Engineer: The starting design is a 91-residue minibinder against a bacterial DUF4286 domain-containing protein.

Target: MSFRTGSPRLSTVSLGNGRRDTGGRTALRAPPTPVRRRPDMATVLFVVKATISKDQEAAFNRWYNEEHCPQLLQYKGAVSARRYRAILGEDKYQYMALYEFQDEPTFRRFLESTQLKDLKTEYDAKFGASERARAAYVQVWP

Starting design: MAINLNKEELFDAVYRLFTALYLLVKDNKLYKMLKEKYEKNEYKKITKKDLRKLRKFFKKALKKAKKGDYSDEAIEDTKELIEAIKEYLKR

The predicted pose of the binder on its target:
Amino acid sequence: MSFRTGSPRLSTVSLGNGRRDTGGRTALRAPPTPVRRRPDMATVLFVVKATISKDQEAAFNRWYNEEHCPQLLQYKGAVSARRYRAILGEDKYQYMALYEFQDEPTFRRFLESTQLKDLKTEYDAKFGASERARAAYVQVWP
Amino acid sequence: MAINLNKEELFDAVYRLFTALYLLVKDNKLYKMLKEKYEKNEYKKITKKDLRKLRKFFKKALKKAKKGDYSDEAIEDTKELIEAIKEYLKR
Repeated sequence: MSFRTGSPRLSTVSLGNGRRDTGGRTALRAPPTPVRRRPDMATVLFVVKATISKDQEAAFNRWYNEEHCPQLLQYKGAVSARRYRAILGEDKYQYMALYEFQDEPTFRRFLESTQLKDLKTEYDAKFGASERARAAYVQVWP
Repeated sequence: MAINLNKEELFDAVYRLFTALYLLVKDNKLYKMLKEKYEKNEYKKITKKDLRKLRKFFKKALKKAKKGDYSDEAIEDTKELIEAIKEYLKR
């Protein structure tokens, strides 16, 4: 059943045998197109770096991409989620998840939410040996 | 809004949105069934009875999402899927 990208949309689901592609974002939020504009509100980047053992890495990435990030992205004011693999430097963390929130009050509410608590609980249950480092940054430019 | 999804497309949309909204309702039995069929590419084995259960799940998820801190997009996607399942069941 793996016939879709990482960001399916109900109105955009179209396959050879009946899949239809329509515009817009439906089931999962697509990241916004980066543009240079006057900021209305400074956004916040929530950064979660992670270690993962080689034997768990494939399952970890699959789970993170298919479940963890999409679940976080459903939070009101979570505007994008992206994941990166380390390619340079001497950082023990092999992966970084980068979540953008519309503003700092929204991010601070997320920090106290049951949604974050549930996300952490699921992570610990599935990949408890994965070490994490968390940080957040408020946008200062543009 | 009359999205005519075939069974494979409908199952894919169901699986993705179910997993995105799972933490709202946490129906472990339904999740295990979906995940097992998804991993085995067994969308043809999803029954109309299964789809009725899934539609009920999404209705519960929608009510909770409207009361919580869930995005307008998540709410609209859920409404669309509830309707897409309903239309499929009429066939």

How does it sit?

Analyst: All the structures and binding effects here are computed, not measured. The binder's first helix lays T19, A20 and L23 against target E67, Q71, Q74, D118 and L119. From helix 2, Y31 and K35 reach target E67, while binder loop residues 69 to 71 form backbone hydrogen bonds with target K76 and Q74.

Engineer: Call the best design so far the template. What do F11V, Y43F and D69A do to it?

Analyst: Predicted affinity is lower, so the template stays. Binder D69 packs against and hydrogen-bonds to target Y75, whereas F11 and Y43 have no stable target contacts. The variant cannot be placed reliably, and no single mutation can be blamed.

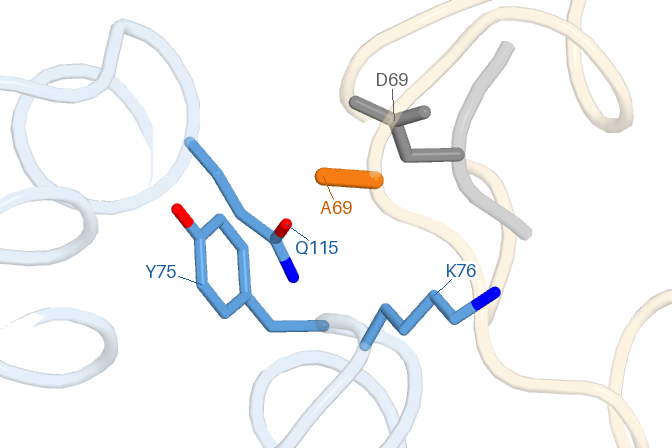
D69A is shown with the old side chain gray, the new one orange, and target Y75, K76 and Q115 blue. Here and below, any dashes link polar atoms that lie close in one sampled model; a bond that most other predictions lack is treated as absent in the text.

Engineer: And Y43I alone?

Analyst: That design is less likely to bind, by the model. Its pose is uncertain, and binder loop residue Y43 has no regular target partner, so contacts don't explain the drop.

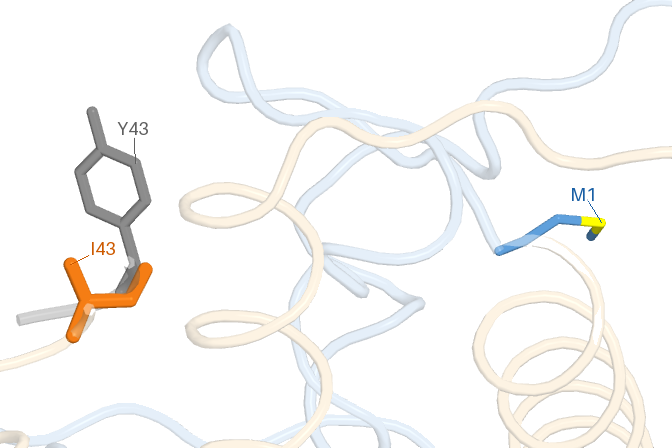
Y43I is shown with target M1.

Engineer: What about K35R with E39D?

Analyst: Predicted affinity is far higher, and this becomes the template. In helix 2, R35 keeps the salt bridge to target E67 and rests against target R62 despite their like charges. D39 forms a salt bridge with that arginine, which E39 does not, perhaps offsetting the repulsion. The binder shifts, its Y15 and T19 gaining hydrogen bonds to target E66 as its K26 loses target D118. The credit belongs to the pair.

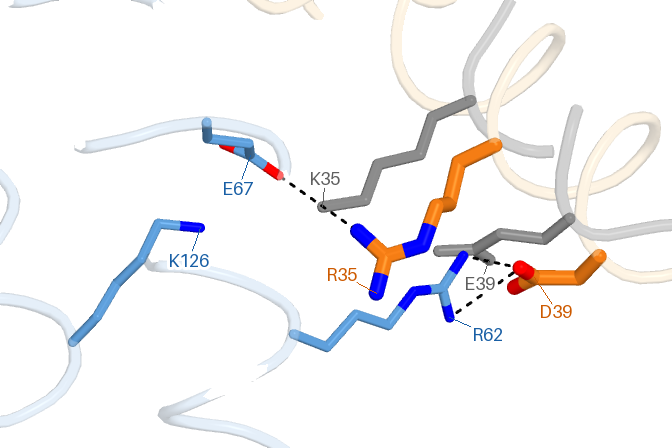
K35R and E39D appear with target R62, E67 and K126.

Engineer: How do Y38L, E80D and L81D fare?

Analyst: The model makes binding far less likely, with no dependable pose. In the template, Y38 grazes target R62 and E66, while E80 and L81 in helix 4 meet target L10 and F3, respectively. Putting a charge against phenylalanine may be costly, but that change isn't isolated.

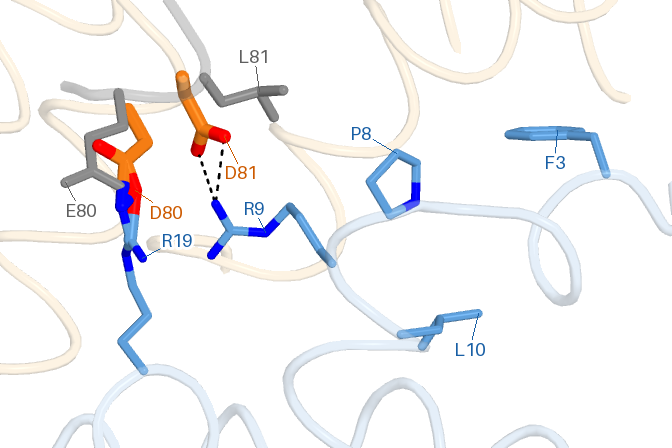
E80D and L81D appear with target F3, R9 and L10.

Engineer: What if R16E reverses a charge in helix 1?

Analyst: Predicted affinity is about the same, so R16 stays. It lies against the similarly charged target R4, whereas E16 meets target R9 in a shifted pose. Removing that apparent repulsion brings no net gain.

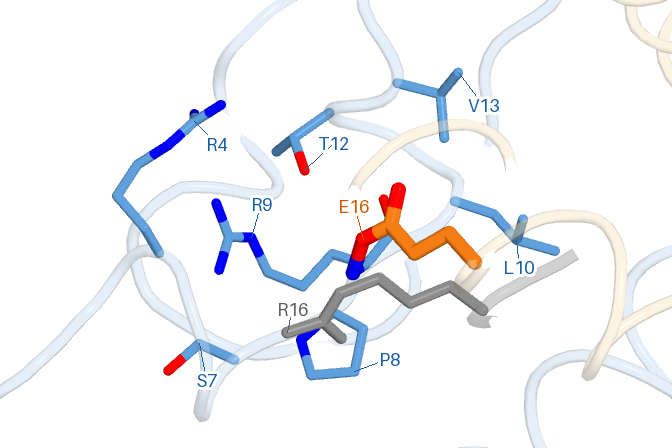
R16E is drawn with target R4 and R9.

Engineer: And L5F?

Analyst: By the model, binding is about as likely, and the template stands. The binder's loop leucine only brushes target M1, and the larger phenylalanine finds no lasting partner.

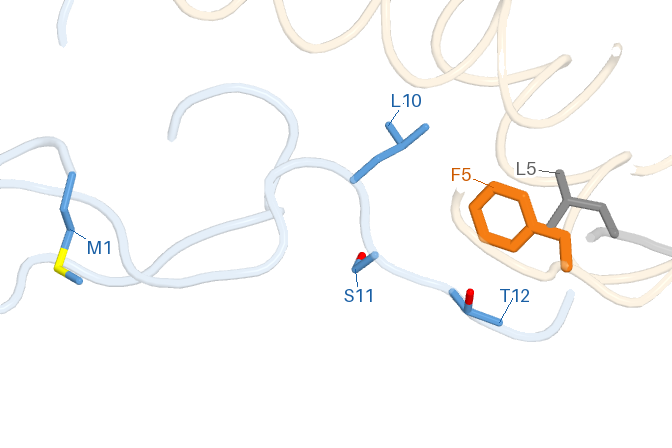
L5F is drawn with target M1 and L10.

Engineer: What does L81I do?

Analyst: It leaves predicted affinity essentially unchanged and isn't kept. The pose moves and isoleucine loses the leucine's packing against target F3, suggesting that this contact is dispensable.

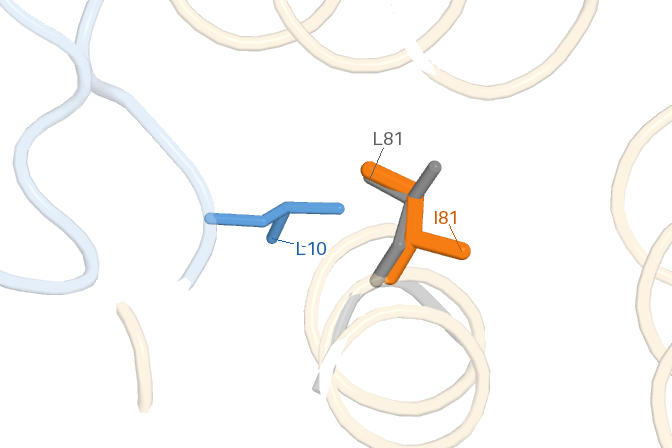
L81I appears with target L10, the old binder overlaid on the new pose.

Engineer: How about A20Y, Y38R and E80V together?

Analyst: This design is more likely to bind, by the model, and all three carry forward. Binder Y20 meets target P70 and Q74, as alanine does. R38 gives up light contact with target R62 and E66, and V80 loses target L10. The binder also shifts and loses its hydrogen bonds to target E66, so the contacts don't account for the gain.

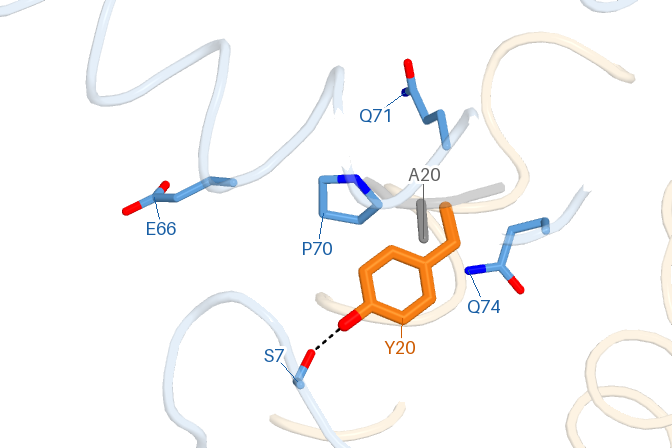
A20Y is shown with target P70, Q71 and Q74.

Engineer: What happens with D69L?

Analyst: Predicted affinity falls. In the binder loop, leucine retains the packing against target Y75 and the backbone bond to target K76, but loses aspartate's hydrogen bond to the tyrosine. That polar contact may matter in this pose.

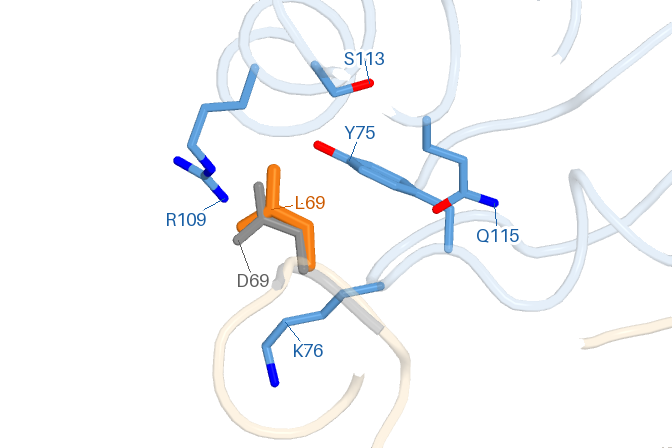
D69L is shown with target Y75 and K76.

Engineer: And T19L, in helix 1?

Analyst: Predicted affinity is higher, making this the template. Like threonine, leucine lies against target E67 and keeps a backbone hydrogen bond with target Q71. The pose adjusts so that binder Y15 packs against and hydrogen-bonds to target E66, so the benefit may come from reseating the helix.

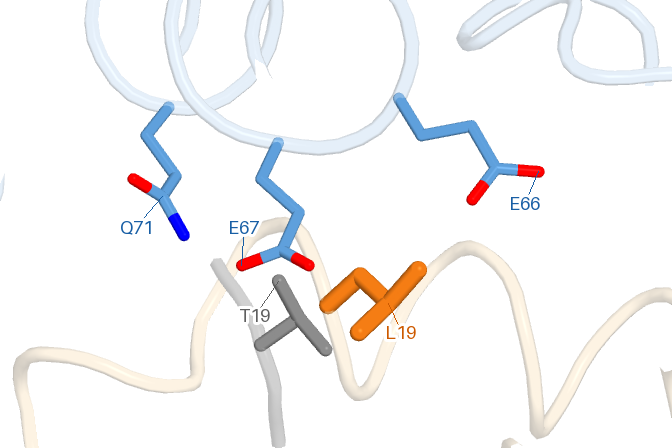
T19L appears with target E66, E67 and Q71.

Engineer: What of A13V, L23K and R38Y?

Analyst: Binding is far less likely, by the model, which finds no reliable placement. In the template, A13 has no stable target contact, R38 skims target R62, and L23 nestles among target Q71, D118, L119 and E122. Lysine might be too buried there despite the nearby acids, though the other mutations could contribute.

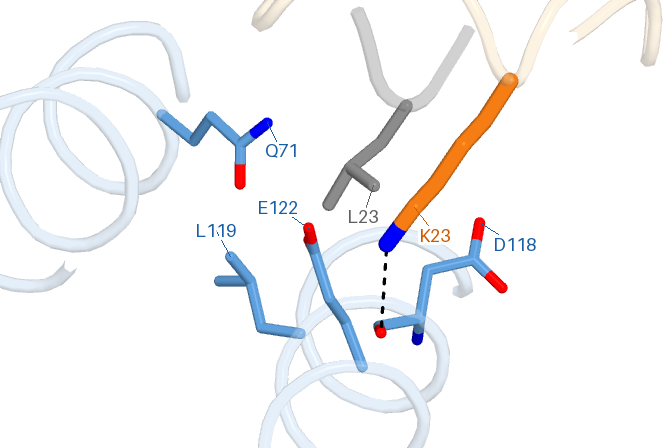
L23K appears with target Q71, D118, L119 and E122.

Engineer: How does Y70L compare?

Analyst: Its predicted affinity is far lower. The binder's loop tyrosine rests against target Q74 and Q115, and with leucine the pose becomes uncertain. A broad aromatic ring plausibly suits those flat amide groups better than a branched side chain.

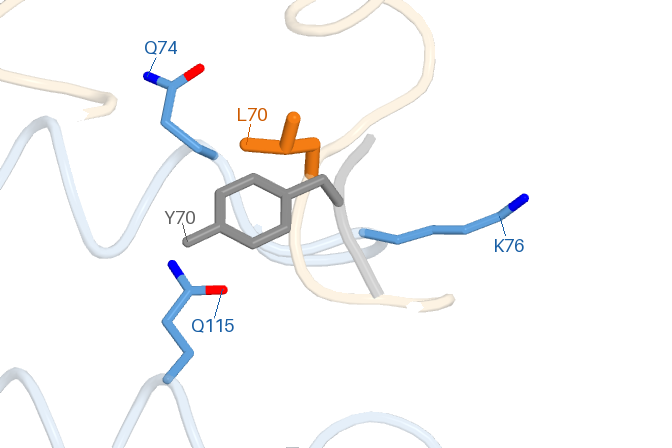
Y70L is overlaid on the earlier design's pose, with target Q74, K76 and Q115.

Engineer: And A13I with L19K?

Analyst: Together they make binding far less likely, by the model. Binder I13 gains only a glancing contact with target L10. K19 keeps leucine's contacts and adds a salt bridge to target E66, but the pose shifts and binder Y15 loses its hold on that glutamate. The new bridge may displace something more valuable, although neither mutation is isolated.

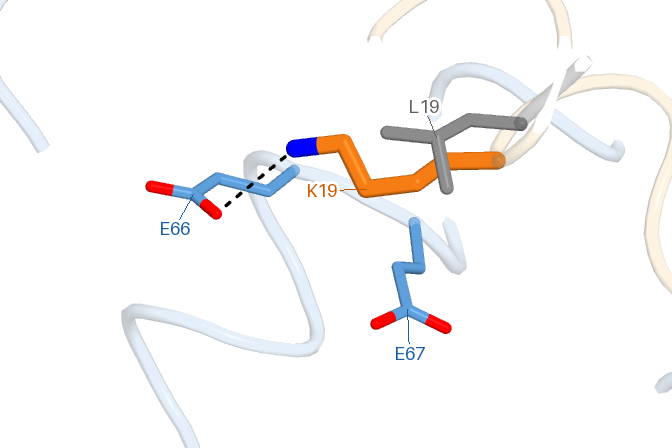
L19K is drawn with target E66 and E67.

Engineer: What does N41L give?

Analyst: Lower predicted affinity. Neither side chain at this binder loop position holds the target. The binder moves, its R35 gaining a salt bridge to target E66 as its Y15 loses packing there, so the effect may be indirect.

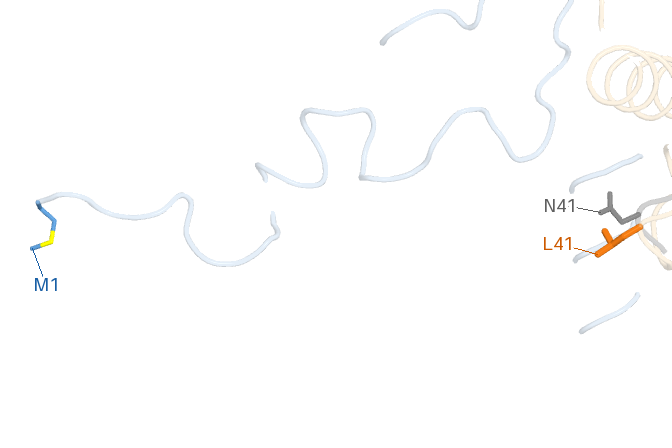
N41L is drawn with target M1.

Engineer: How about V80Y?

Analyst: The model rates binding about equally likely, so V80 remains. Tyrosine reaches from helix 4 to target L10, which valine doesn't, without evident benefit.

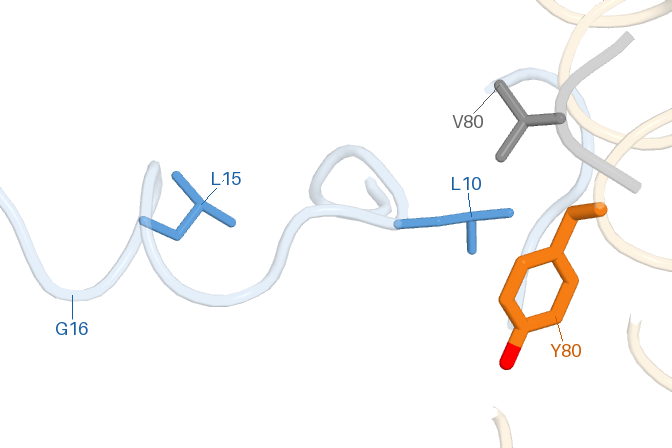
V80Y is shown with target L10, L15 and G16.

Engineer: And K26R?

Analyst: Predicted affinity holds level, and the template keeps lysine. Either side chain makes a salt bridge from the binder loop to target E122, so they appear interchangeable.

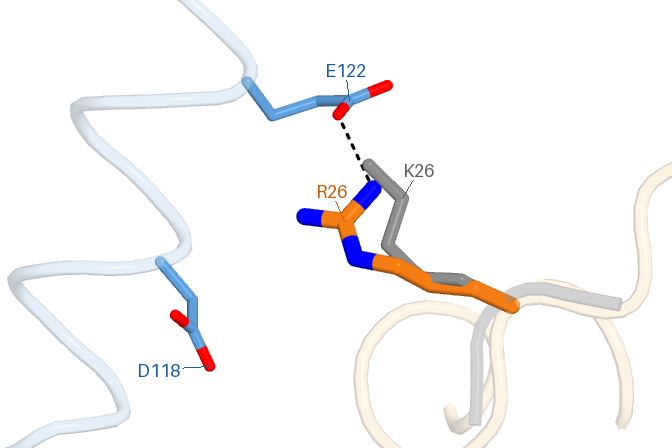
K26R is shown with target D118 and E122.

Engineer: What happens with Y20A?

Analyst: Predicted affinity rises, and the mutation is kept. Alanine retains packing against target P70 and Q74 while losing target L10. In the shifted pose, binder A13 reaches target M1 and binder L19 reaches target E66, though the packing with target L119 and hydrogen bond to target Y75 go. The smaller residue may let helix 1 settle better, which suggests the earlier triple mutation gained through Y38R, E80V or both.

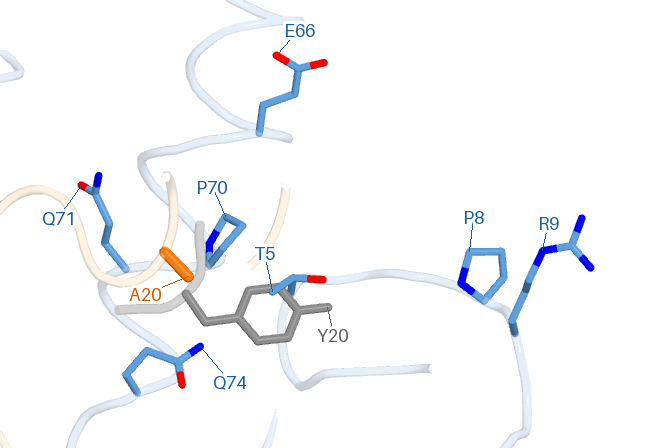
Y20A appears with target E66, P70 and Q74.

Engineer: Which design ranks best overall?

Analyst: That one, which carries T19L, K35R, Y38R, E39D and E80V and has far higher predicted affinity than the start.

Final design: MAINLNKEELFDAVYRLFLALYLLVKDNKLYKMLREKRDKNEYKKITKKDLRKLRKFFKKALKKAKKGDYSDEAIEDTKVLIEAIKEYLKR

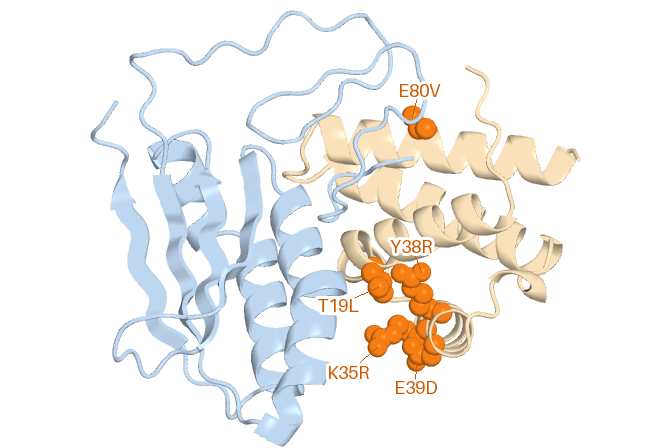
The final complex has the target pale blue, the binder pale orange, and side chains that differ from the start as orange spheres.

Engineer: So what does this target want from a binder?

Analyst: The predictions favor a first helix with tyrosine at 15 bonding to target E66, leucine at 19 against target E66 and E67, a small alanine at 20 against target P70 and Q74, and leucine at 23 by target Q71. In helix 2, they favor R35 with D39, pairing with target E67 and R62. In the binder loop, they prefer aspartate at 69 and tyrosine at 70, alongside backbone bonds to target K76 and Q74.

They disfavor leucine at binder positions 41, 69 or 70 and isoleucine at 43. Lysine at 19 or 23 and aspartate at 81 are suspect, though seen only alongside other mutations. Individual contacts with target M1, F3 and L10 seem to matter little.